# Editing a nanobody against a putative bacterial endonuclease

The nanobody studied here covers a mostly helical patch of a putative bacterial endonuclease, along with a neighbouring strand and loops. This surface mixes acidic, basic and hydrophobic side chains. All structures and binding outcomes are computed, not measured.

Target sequence: MNWVVYVLRCADDSLYTGITKDIERRIYEHNECDQKGAKYTRARRPVKLVYQEPHEDRASASQREHAIKQLSRSQKLGLVNAS

Starting nanobody: QVQLVESGGGLVQAGDSLRLSCAASGRTSSLYMTAWFRQAPGKEREFVAAIVLSRGYTYYADSVRGRFTISKDNAKNTVNLRMNSLKSEDTAIYYCAAVKDIGVTGRPEASDYDYWGQGTQVTVSS

This is the structural model for those sequences.
Amino acid sequence: MNWVVYVLRCADDSLYTGITKDIERRIYEHNECDQKGAKYTRARRPVKLVYQEPHEDRASASQREHAIKQLSRSQKLGLVNAS
Amino acid sequence: QVQLVESGGGLVQAGDSLRLSCAASGRTSSLYMTAWFRQAPGKEREFVAAIVLSRGYTYYADSVRGRFTISKDNAKNTVNLRMNSLKSEDTAIYYCAAVKDIGVTGRPEASDYDYWGQGTQVTVSS
Repeated sequence: MNWVVYVLRCADDSLYTGITKDIERRIYEHNECDQKGAKYTRARRPVKLVYQEPHEDRASASQREHAIKQLSRSQKLGLVNAS
Repeated sequence: QVQLVESGGGLVQAGDSLRLSCAASGRTSSLYMTAWFRQAPGKEREFVAAIVLSRGYTYYADSVRGRFTISKDNAKNTVNLRMNSLKSEDTAIYYCAAVKDIGVTGRPEASDYDYWGQGTQVTVSS
């Protein structure tokens, strides 16, 4: 089962990092679903997917998510633009 | 090579409903997402609604949420926009647009779309 680590660009140009098993559903939830979205992105809609990478399991995805969250904005943009 | 043709526009009264259709032809199986944009005189083109063709996820601008419904008809290769409770503010040229990129984009900006129709005029009189 395939996990995805992803980065969204929000309407205020901030970046949000998360993980999911279903990227299409999750992006829909962020933009359109108040109950299943995230507080951060709900306040900053619309959001756009700008980066994703596949992972084999949740543990690997969570570790990578944490690493990405530790990056500076410049480093995150480097990741986004390289993809 | 995809060609998009809009239909269903016209002159209606405030409160009326209209149904726009976007007929796609050519290599339509590669299309990922179809959307409606609109442009009122003197304004920039703005997003209205979009649908992910494979999964059916729909996106709406706040100004139309609850009044407009985007849907697809795979047999006819059409994407429809049902517009209820029309207001004078909805007066615009409505454009169908499509993108064939496999990637997930959420709500794309106009610059992300590869194919555009010629537009259909919707005029809502008060």

Numbering runs sequentially along each chain rather than following an antibody scheme. Each step edits the template, meaning the best nanobody so far, and is compared with it.

## Step 1: Tyr57Asn

In the binder's CDR2 loop, Tyr57 rests against the target's Glu24, Arg25 and Tyr28. Should Tyr57Asn be avoided?

Prediction: Yes, binding drops sharply, and no reliable complex emerges. Small, polar asparagine probably cannot replace the ring's broad contact with the helix.

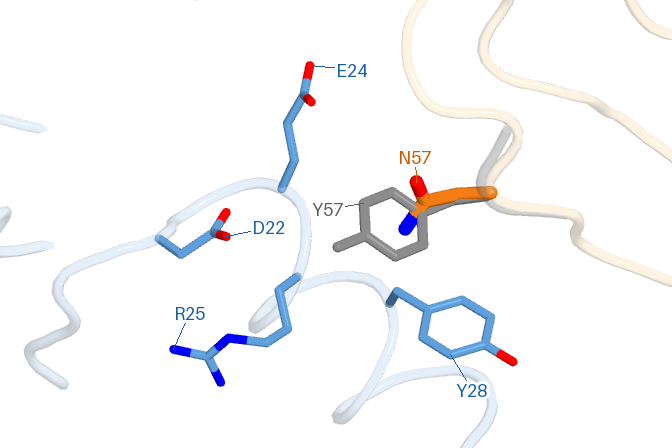
Tyr57Asn overlaid on the template's pose near target Asp22, Glu24, Arg25 and Tyr28, with the old side chain gray, the new one orange and target residues blue. The close-ups each come from a single predicted structure, whose polar contacts are dashed; a bond that most other predictions lack is treated as absent in the text.

## Step 2: Ser54Tyr/Tyr57Ser/Thr105Leu/Glu109Leu

Besides Tyr57, this changes CDR2's Ser54, which grazes target Glu24, and CDR3's Thr105, which grazes target Lys48 and Leu49. Glu109 in CDR3 has no steady contact. Is affinity left intact?

Prediction: No, it falls steeply, leaving the pose uncertain. Losing the ring at 57 is a plausible cause, but the four edits cannot be separated.

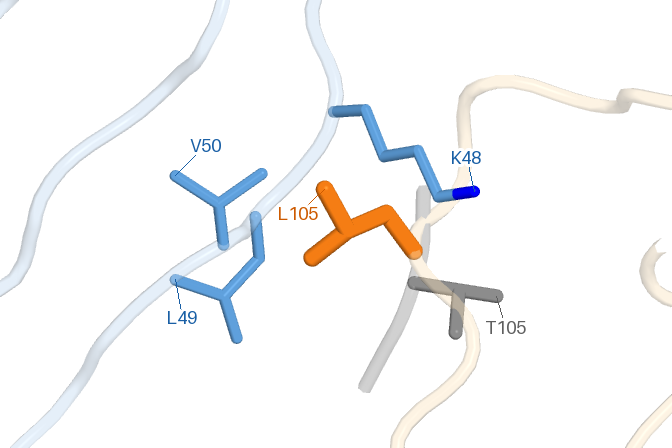
Thr105Leu overlaid on the template's pose near target Lys48, Leu49 and Val50.

## Step 3: Tyr32Ser/Arg55Ser/Glu109Asp

CDR1's Tyr32 hydrogen-bonds to target Glu24, and CDR2's Arg55 forms salt bridges with target Asp22 and Glu24. Glu109 has no regular partner. Do these edits reduce affinity?

Prediction: Yes, greatly, with no dependable placement. The short, neutral serines may leave the acidic pair poorly matched.

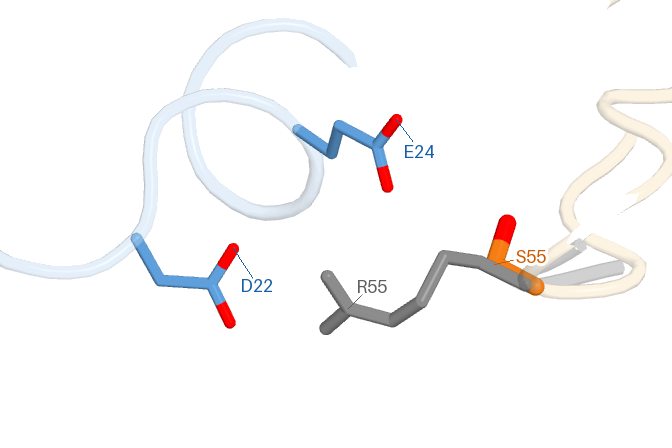
Arg55Ser overlaid on the template's pose near target Asp22 and Glu24.

## Step 4: Tyr59Arg

CDR2's Tyr59 lies against target Tyr28, Asn31 and Glu32. In which direction does Tyr59Arg move binding, if at all?

Prediction: Far downward, and the pose is unresolved. Arginine could in principle pair with target Glu32, but this site seems to prefer a flat ring.

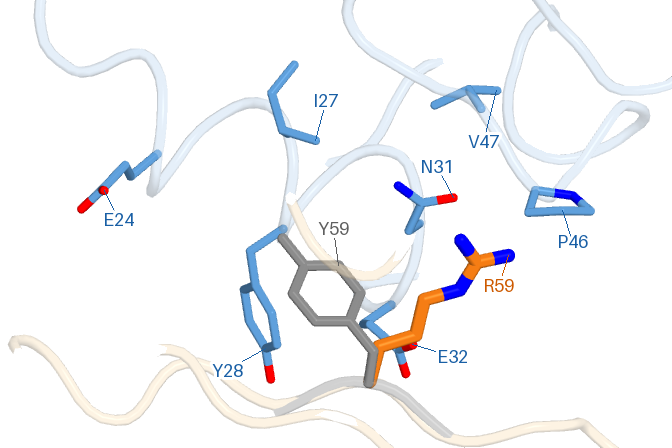
Tyr59Arg overlaid on the template's pose, with target residues including Tyr28, Asn31 and Glu32.

## Step 5: Arg55His

Arg55 bridges the target's Asp22 and Glu24. Should Arg55His be avoided?

Prediction: Yes, binding weakens drastically, without a trustworthy pose. Histidine is shorter and mostly uncharged at neutral pH, so it probably cannot hold both carboxylates.

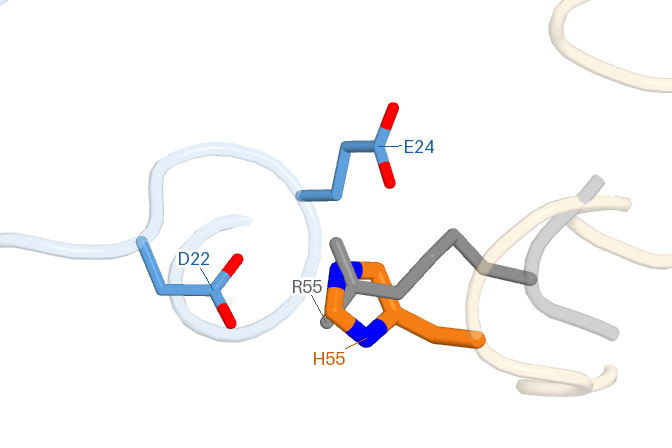
Arg55His near target Asp22 and Glu24.

## Step 6: Tyr57Trp

Tyr57 covers target Glu24, Arg25 and Tyr28. Does Tyr57Trp leave affinity intact?

Prediction: No, it drops heavily, and no clear binding mode remains. Aromatic character alone appears insufficient, perhaps because the larger indole fits poorly.

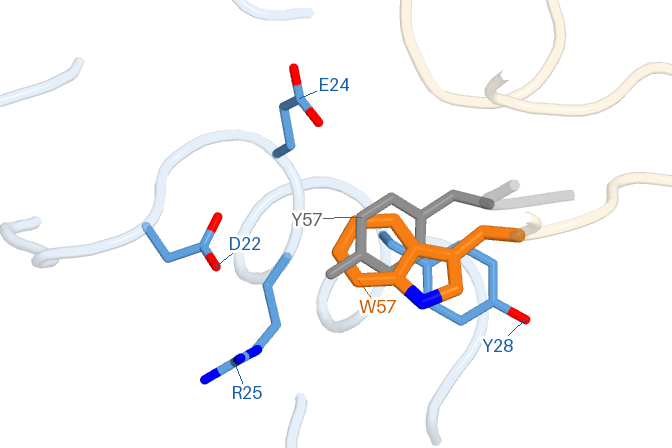
Tyr57Trp near target Asp22, Glu24, Arg25 and Tyr28.

## Step 7: Val52Gly/Tyr59Val/Val104Phe

CDR2's Val52 brushes target Glu24, Tyr59 meets target Tyr28, Asn31 and Glu32, and CDR3's Val104 presses on target Glu24 and Ile27. Do these edits reduce affinity?

Prediction: Yes, severely, with no reliable pose. Removing the ring at 59 echoes step 4, though a gap at 52 or crowding at 104 could contribute.

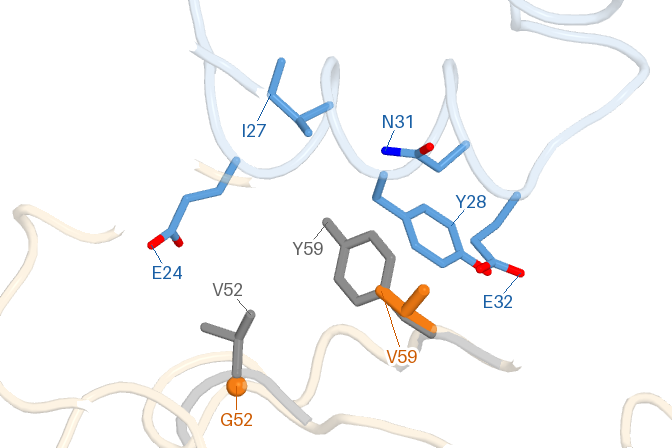
Tyr59Val and Val52Gly overlaid on the template's pose near target Glu24, Ile27, Tyr28, Asn31 and Glu32.

## Step 8: Thr58Ser/Gly106Lys/Glu109Arg

CDR2's Thr58 lightly touches target Tyr28 and Glu32, and CDR3's Gly106 skims target Ile27 and Asn31. Glu109 makes no steady contact. Which way does binding go?

Prediction: Steeply downward, leaving the placement uncertain. Lysine may not fit where glycine sits, or the added positive charge may clash with target Lys48. Neither explanation is tested separately.

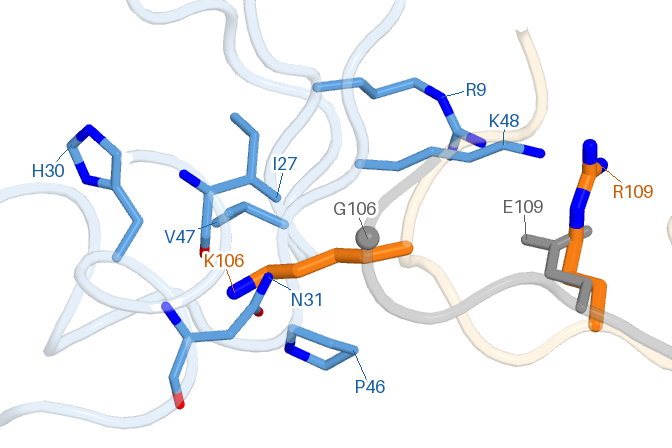
Gly106Lys and Glu109Arg overlaid on the template's pose, with target residues including Ile27, Asn31 and Lys48.

## Step 9: Tyr32Met/Arg55Met/Tyr57Ala/Tyr59Lys

Tyr32 and Arg55 bond to target Glu24, Arg55 also reaches target Asp22, and the other two tyrosines lie along the helix. Should this combination be avoided?

Prediction: Yes, binding falls greatly, and no convincing complex forms. Removing polar partners and packing rings together probably strips away too much interface.

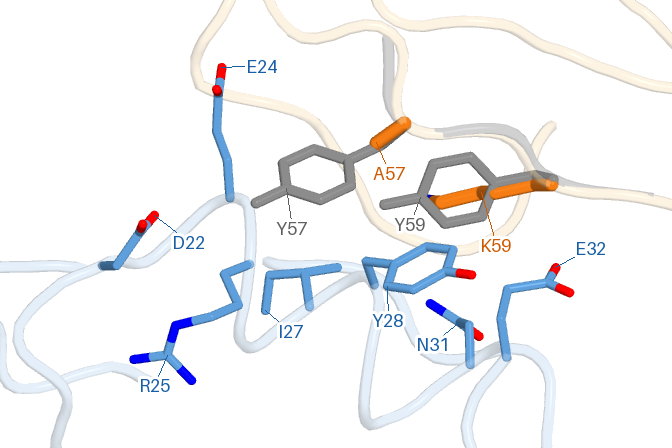
Tyr59Lys and Tyr57Ala overlaid on the template's pose, with target residues including Glu24, Arg25, Tyr28 and Glu32.

## Step 10: Thr105Leu

Thr105 makes only glancing contact with target Lys48 and Leu49. Does Thr105Leu alone leave affinity unchanged?

Prediction: No, affinity increases, and this becomes the template. Leu105 nestles against target Ile23, Glu24, Ile27 and Leu49, and forms a backbone-to-backbone hydrogen bond with Leu49. Its larger nonpolar side chain likely suits this hydrophobic patch, a benefit apparently masked in step 2.

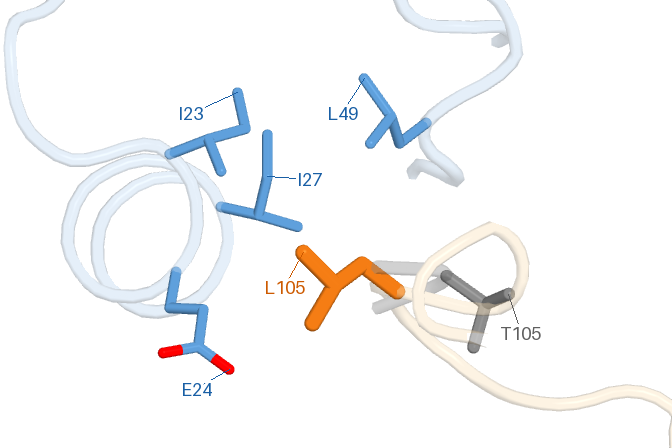
Thr105Leu near target Ile23, Glu24, Ile27 and Leu49.

## Step 11: Asp112Glu

CDR3's Asp112 forms a salt bridge with target Lys48. Does Asp112Glu reduce affinity?

Prediction: No, it stays about the same, so the template keeps aspartate. Glu112 makes the same bridge, suggesting that flexible lysine accommodates either length.

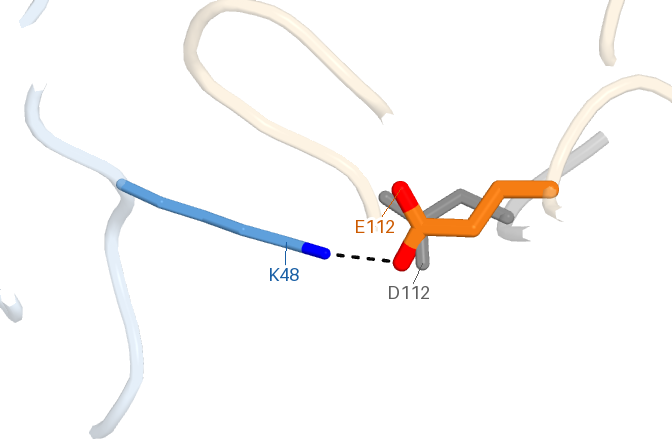
Asp112Glu near target Lys48.

## Step 12: Tyr32Arg/Arg55Lys/Leu105Thr

Tyr32 packs against and hydrogen-bonds to target Glu24, Arg55 pairs with both target Asp22 and Glu24, and Leu105 occupies the hydrophobic patch. Which way does binding move?

Prediction: Sharply downward, with no dependable pose. Restoring threonine presumably surrenders step 10's gain, and lysine may span two acids less well than arginine, but individual effects are unknown.

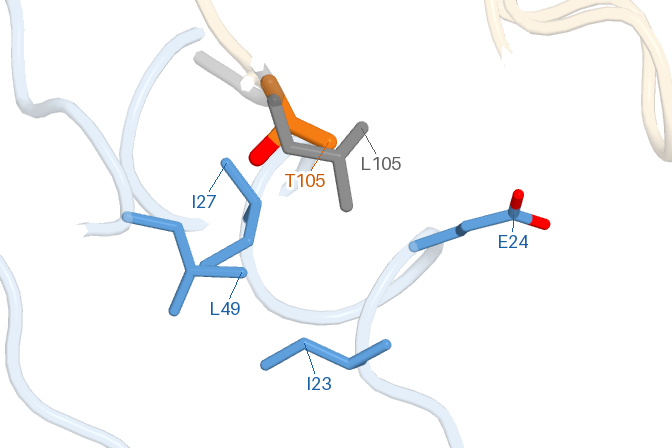
Leu105Thr near target Ile23, Glu24, Ile27 and Leu49.

## Step 13: Ser54Thr/Tyr57Phe/Asp101Ser/Asp112Glu

In this template, Ser54 and CDR3's Asp101 lack steady contacts. Tyr57 lies on target Glu24, Arg25 and Tyr28, and Asp112 pairs with target Lys48. Should these edits be avoided?

Prediction: No, they boost binding, and all four enter the template. Phe57 keeps the same partners, suggesting that the six-membered ring matters more than the hydroxyl. Glu112 keeps its bridge, Thr54 grazes target Glu24, Ser101 makes no steady contact, and Leu105 loses its packing with target Ile23. These contacts do not explain the gain.

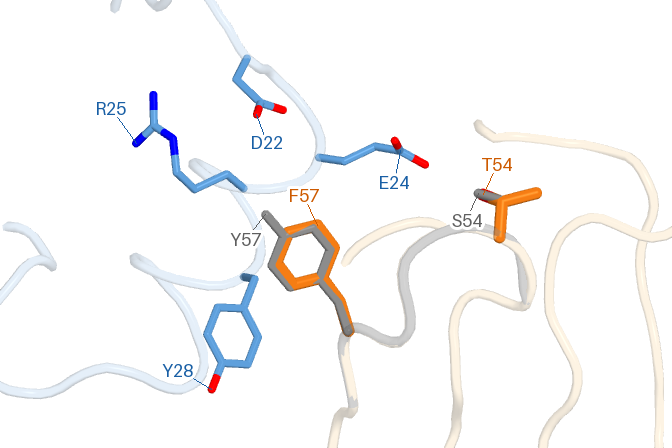
Tyr57Phe and Ser54Thr near target Asp22, Glu24, Arg25 and Tyr28.

## Step 14: Tyr32Arg

Tyr32 still packs against and hydrogen-bonds to target Glu24. Does Tyr32Arg leave affinity intact?

Prediction: No, affinity drops, and the template stands. Arg32 forms a salt bridge with target Glu24, while Leu105 loses its backbone hydrogen bond to target Leu49. A new charge pair evidently need not bring a net gain.

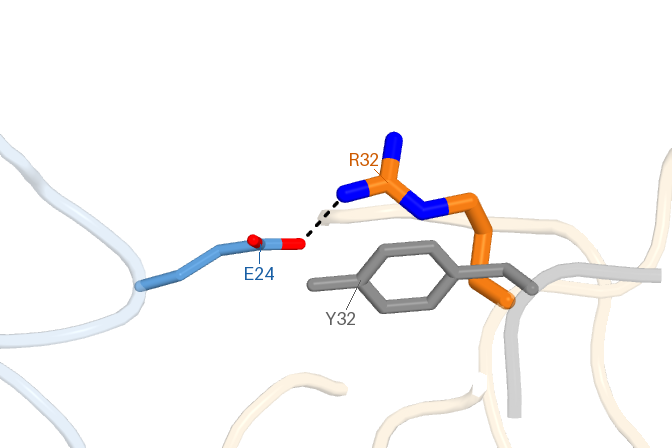
Tyr32Arg near target Glu24.

## Step 15: Tyr32Arg/Thr54Ser/Tyr113Leu

Tyr32 bonds to target Glu24, Thr54 brushes it, and CDR3's Tyr113 has no steady contact. Does this combination reduce affinity?

Prediction: No, it raises it, and all three edits are carried forward. None of the new side chains touches the target steadily. However, Leu105 regains target Ile23, and binder Arg107 gains a backbone hydrogen bond to target Lys48, perhaps because CDR3 settles differently. Leu105's bond to target Leu49 disappears here too, so its loss alone cannot explain step 14. The effect of Arg32 seems to depend on the accompanying edits.

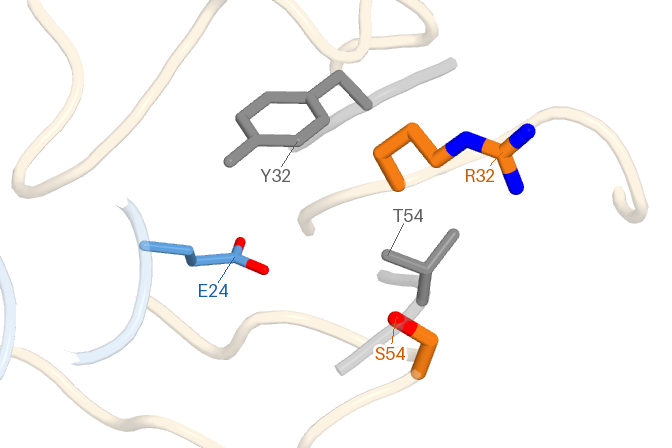
Tyr32Arg and Thr54Ser with target Glu24.

## Step 16: Ile102Ser

CDR3's Ile102 has no lasting contact with the target. In which direction does Ile102Ser move binding, if at all?

Prediction: Upward, making this the template. Ser102 has no steady partner either, so contacts do not explain the improvement. An effect on loop shape is possible.

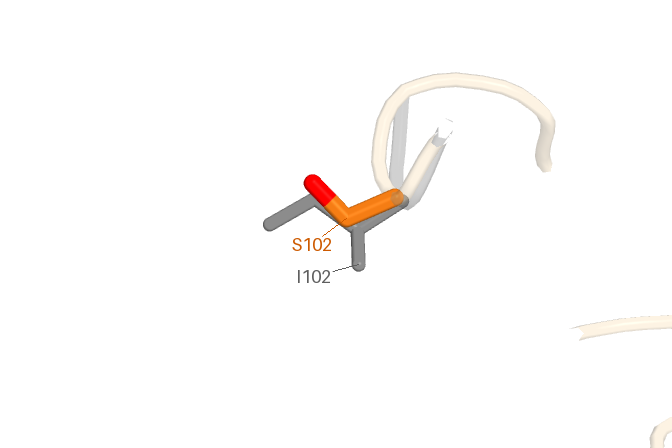
Ile102Ser, with no target residue close enough to draw.

## Step 17: Val52Ile/Thr58Pro/Ser102Ile/Glu112Asp

Val52 now packs against target Glu24, Thr58 skims target Tyr28 and Glu32, Ser102 has no steady contact, and Glu112 pairs with target Lys48. Should these edits be avoided?

Prediction: Yes, binding drops greatly, and the template stays. Ile52 only grazes target Glu24, Pro58 rests on target Tyr28, Ile102 still lacks a partner, and Asp112 keeps the bridge. Ser54 gains a hydrogen bond to target Glu24 and Leu105 packs against target Leu49, but Arg55 loses its bridge to target Glu24 and Arg107 its backbone bond to target Lys48. Proline may distort CDR2, and restoring Ile102 probably forfeits step 16's gain.

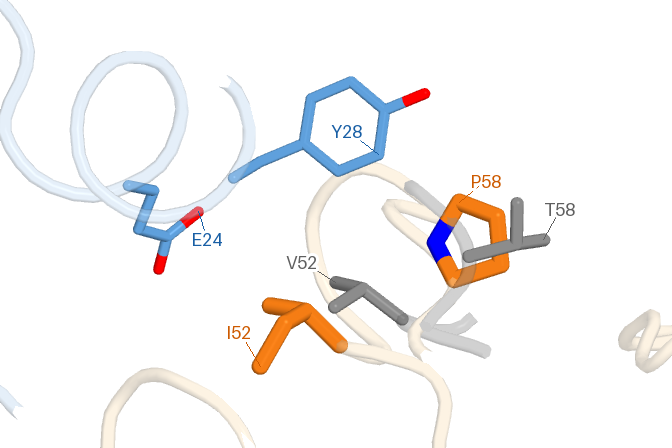
Thr58Pro and Val52Ile near target Glu24 and Tyr28.

## The resulting nanobody

The best design is the step 16 template, carrying Tyr32Arg/Tyr57Phe/Asp101Ser/Ile102Ser/Thr105Leu/Asp112Glu/Tyr113Leu. It is predicted to bind far better than the start, with a confidently modelled interface.

Final sequence: QVQLVESGGGLVQAGDSLRLSCAASGRTSSLRMTAWFRQAPGKEREFVAAIVLSRGFTYYADSVRGRFTISKDNAKNTVNLRMNSLKSEDTAIYYCAAVKSSGVLGRPEASELDYWGQGTQVTVSS

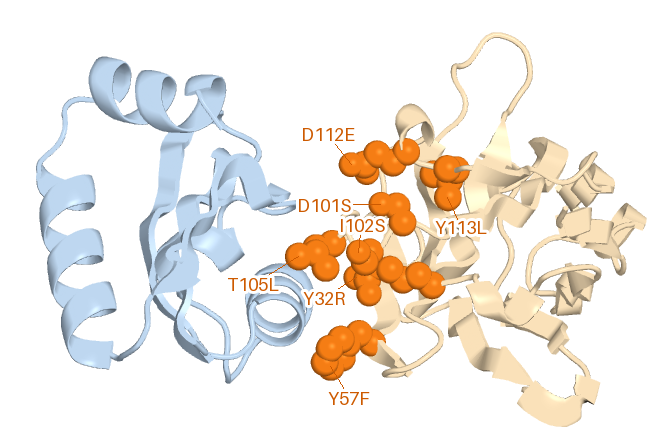
The whole final complex, with the target pale blue, the binder pale orange and side chains that differ from the start as orange spheres.

## What this target wants from a binder

The predictions favor arginine at binder position 55, facing target Asp22 and Glu24. Val52 packs against that glutamate, and Arg32 bridges to it in the final model, although Tyr32Arg alone lowers predicted binding. Along the helix, they favor phenylalanine or tyrosine at 57 and tyrosine at 59. The framework adds Arg65's salt bridge and Tyr60's backbone hydrogen bond to target Glu32, neither tested by an edit.

In CDR3, they favor leucine at 105 against target Ile23, Glu24 and Ile27, and either acidic residue at 112 opposite target Lys48. Arg107 lies against target Pro46 and bonds to Lys48. Serine beats isoleucine at 102 despite making no steady contact.

The predictions argue against histidine at 55, asparagine or tryptophan at 57, and arginine at 59. Lysine at 106 and proline at 58 also warrant caution, though each is tested only alongside other edits.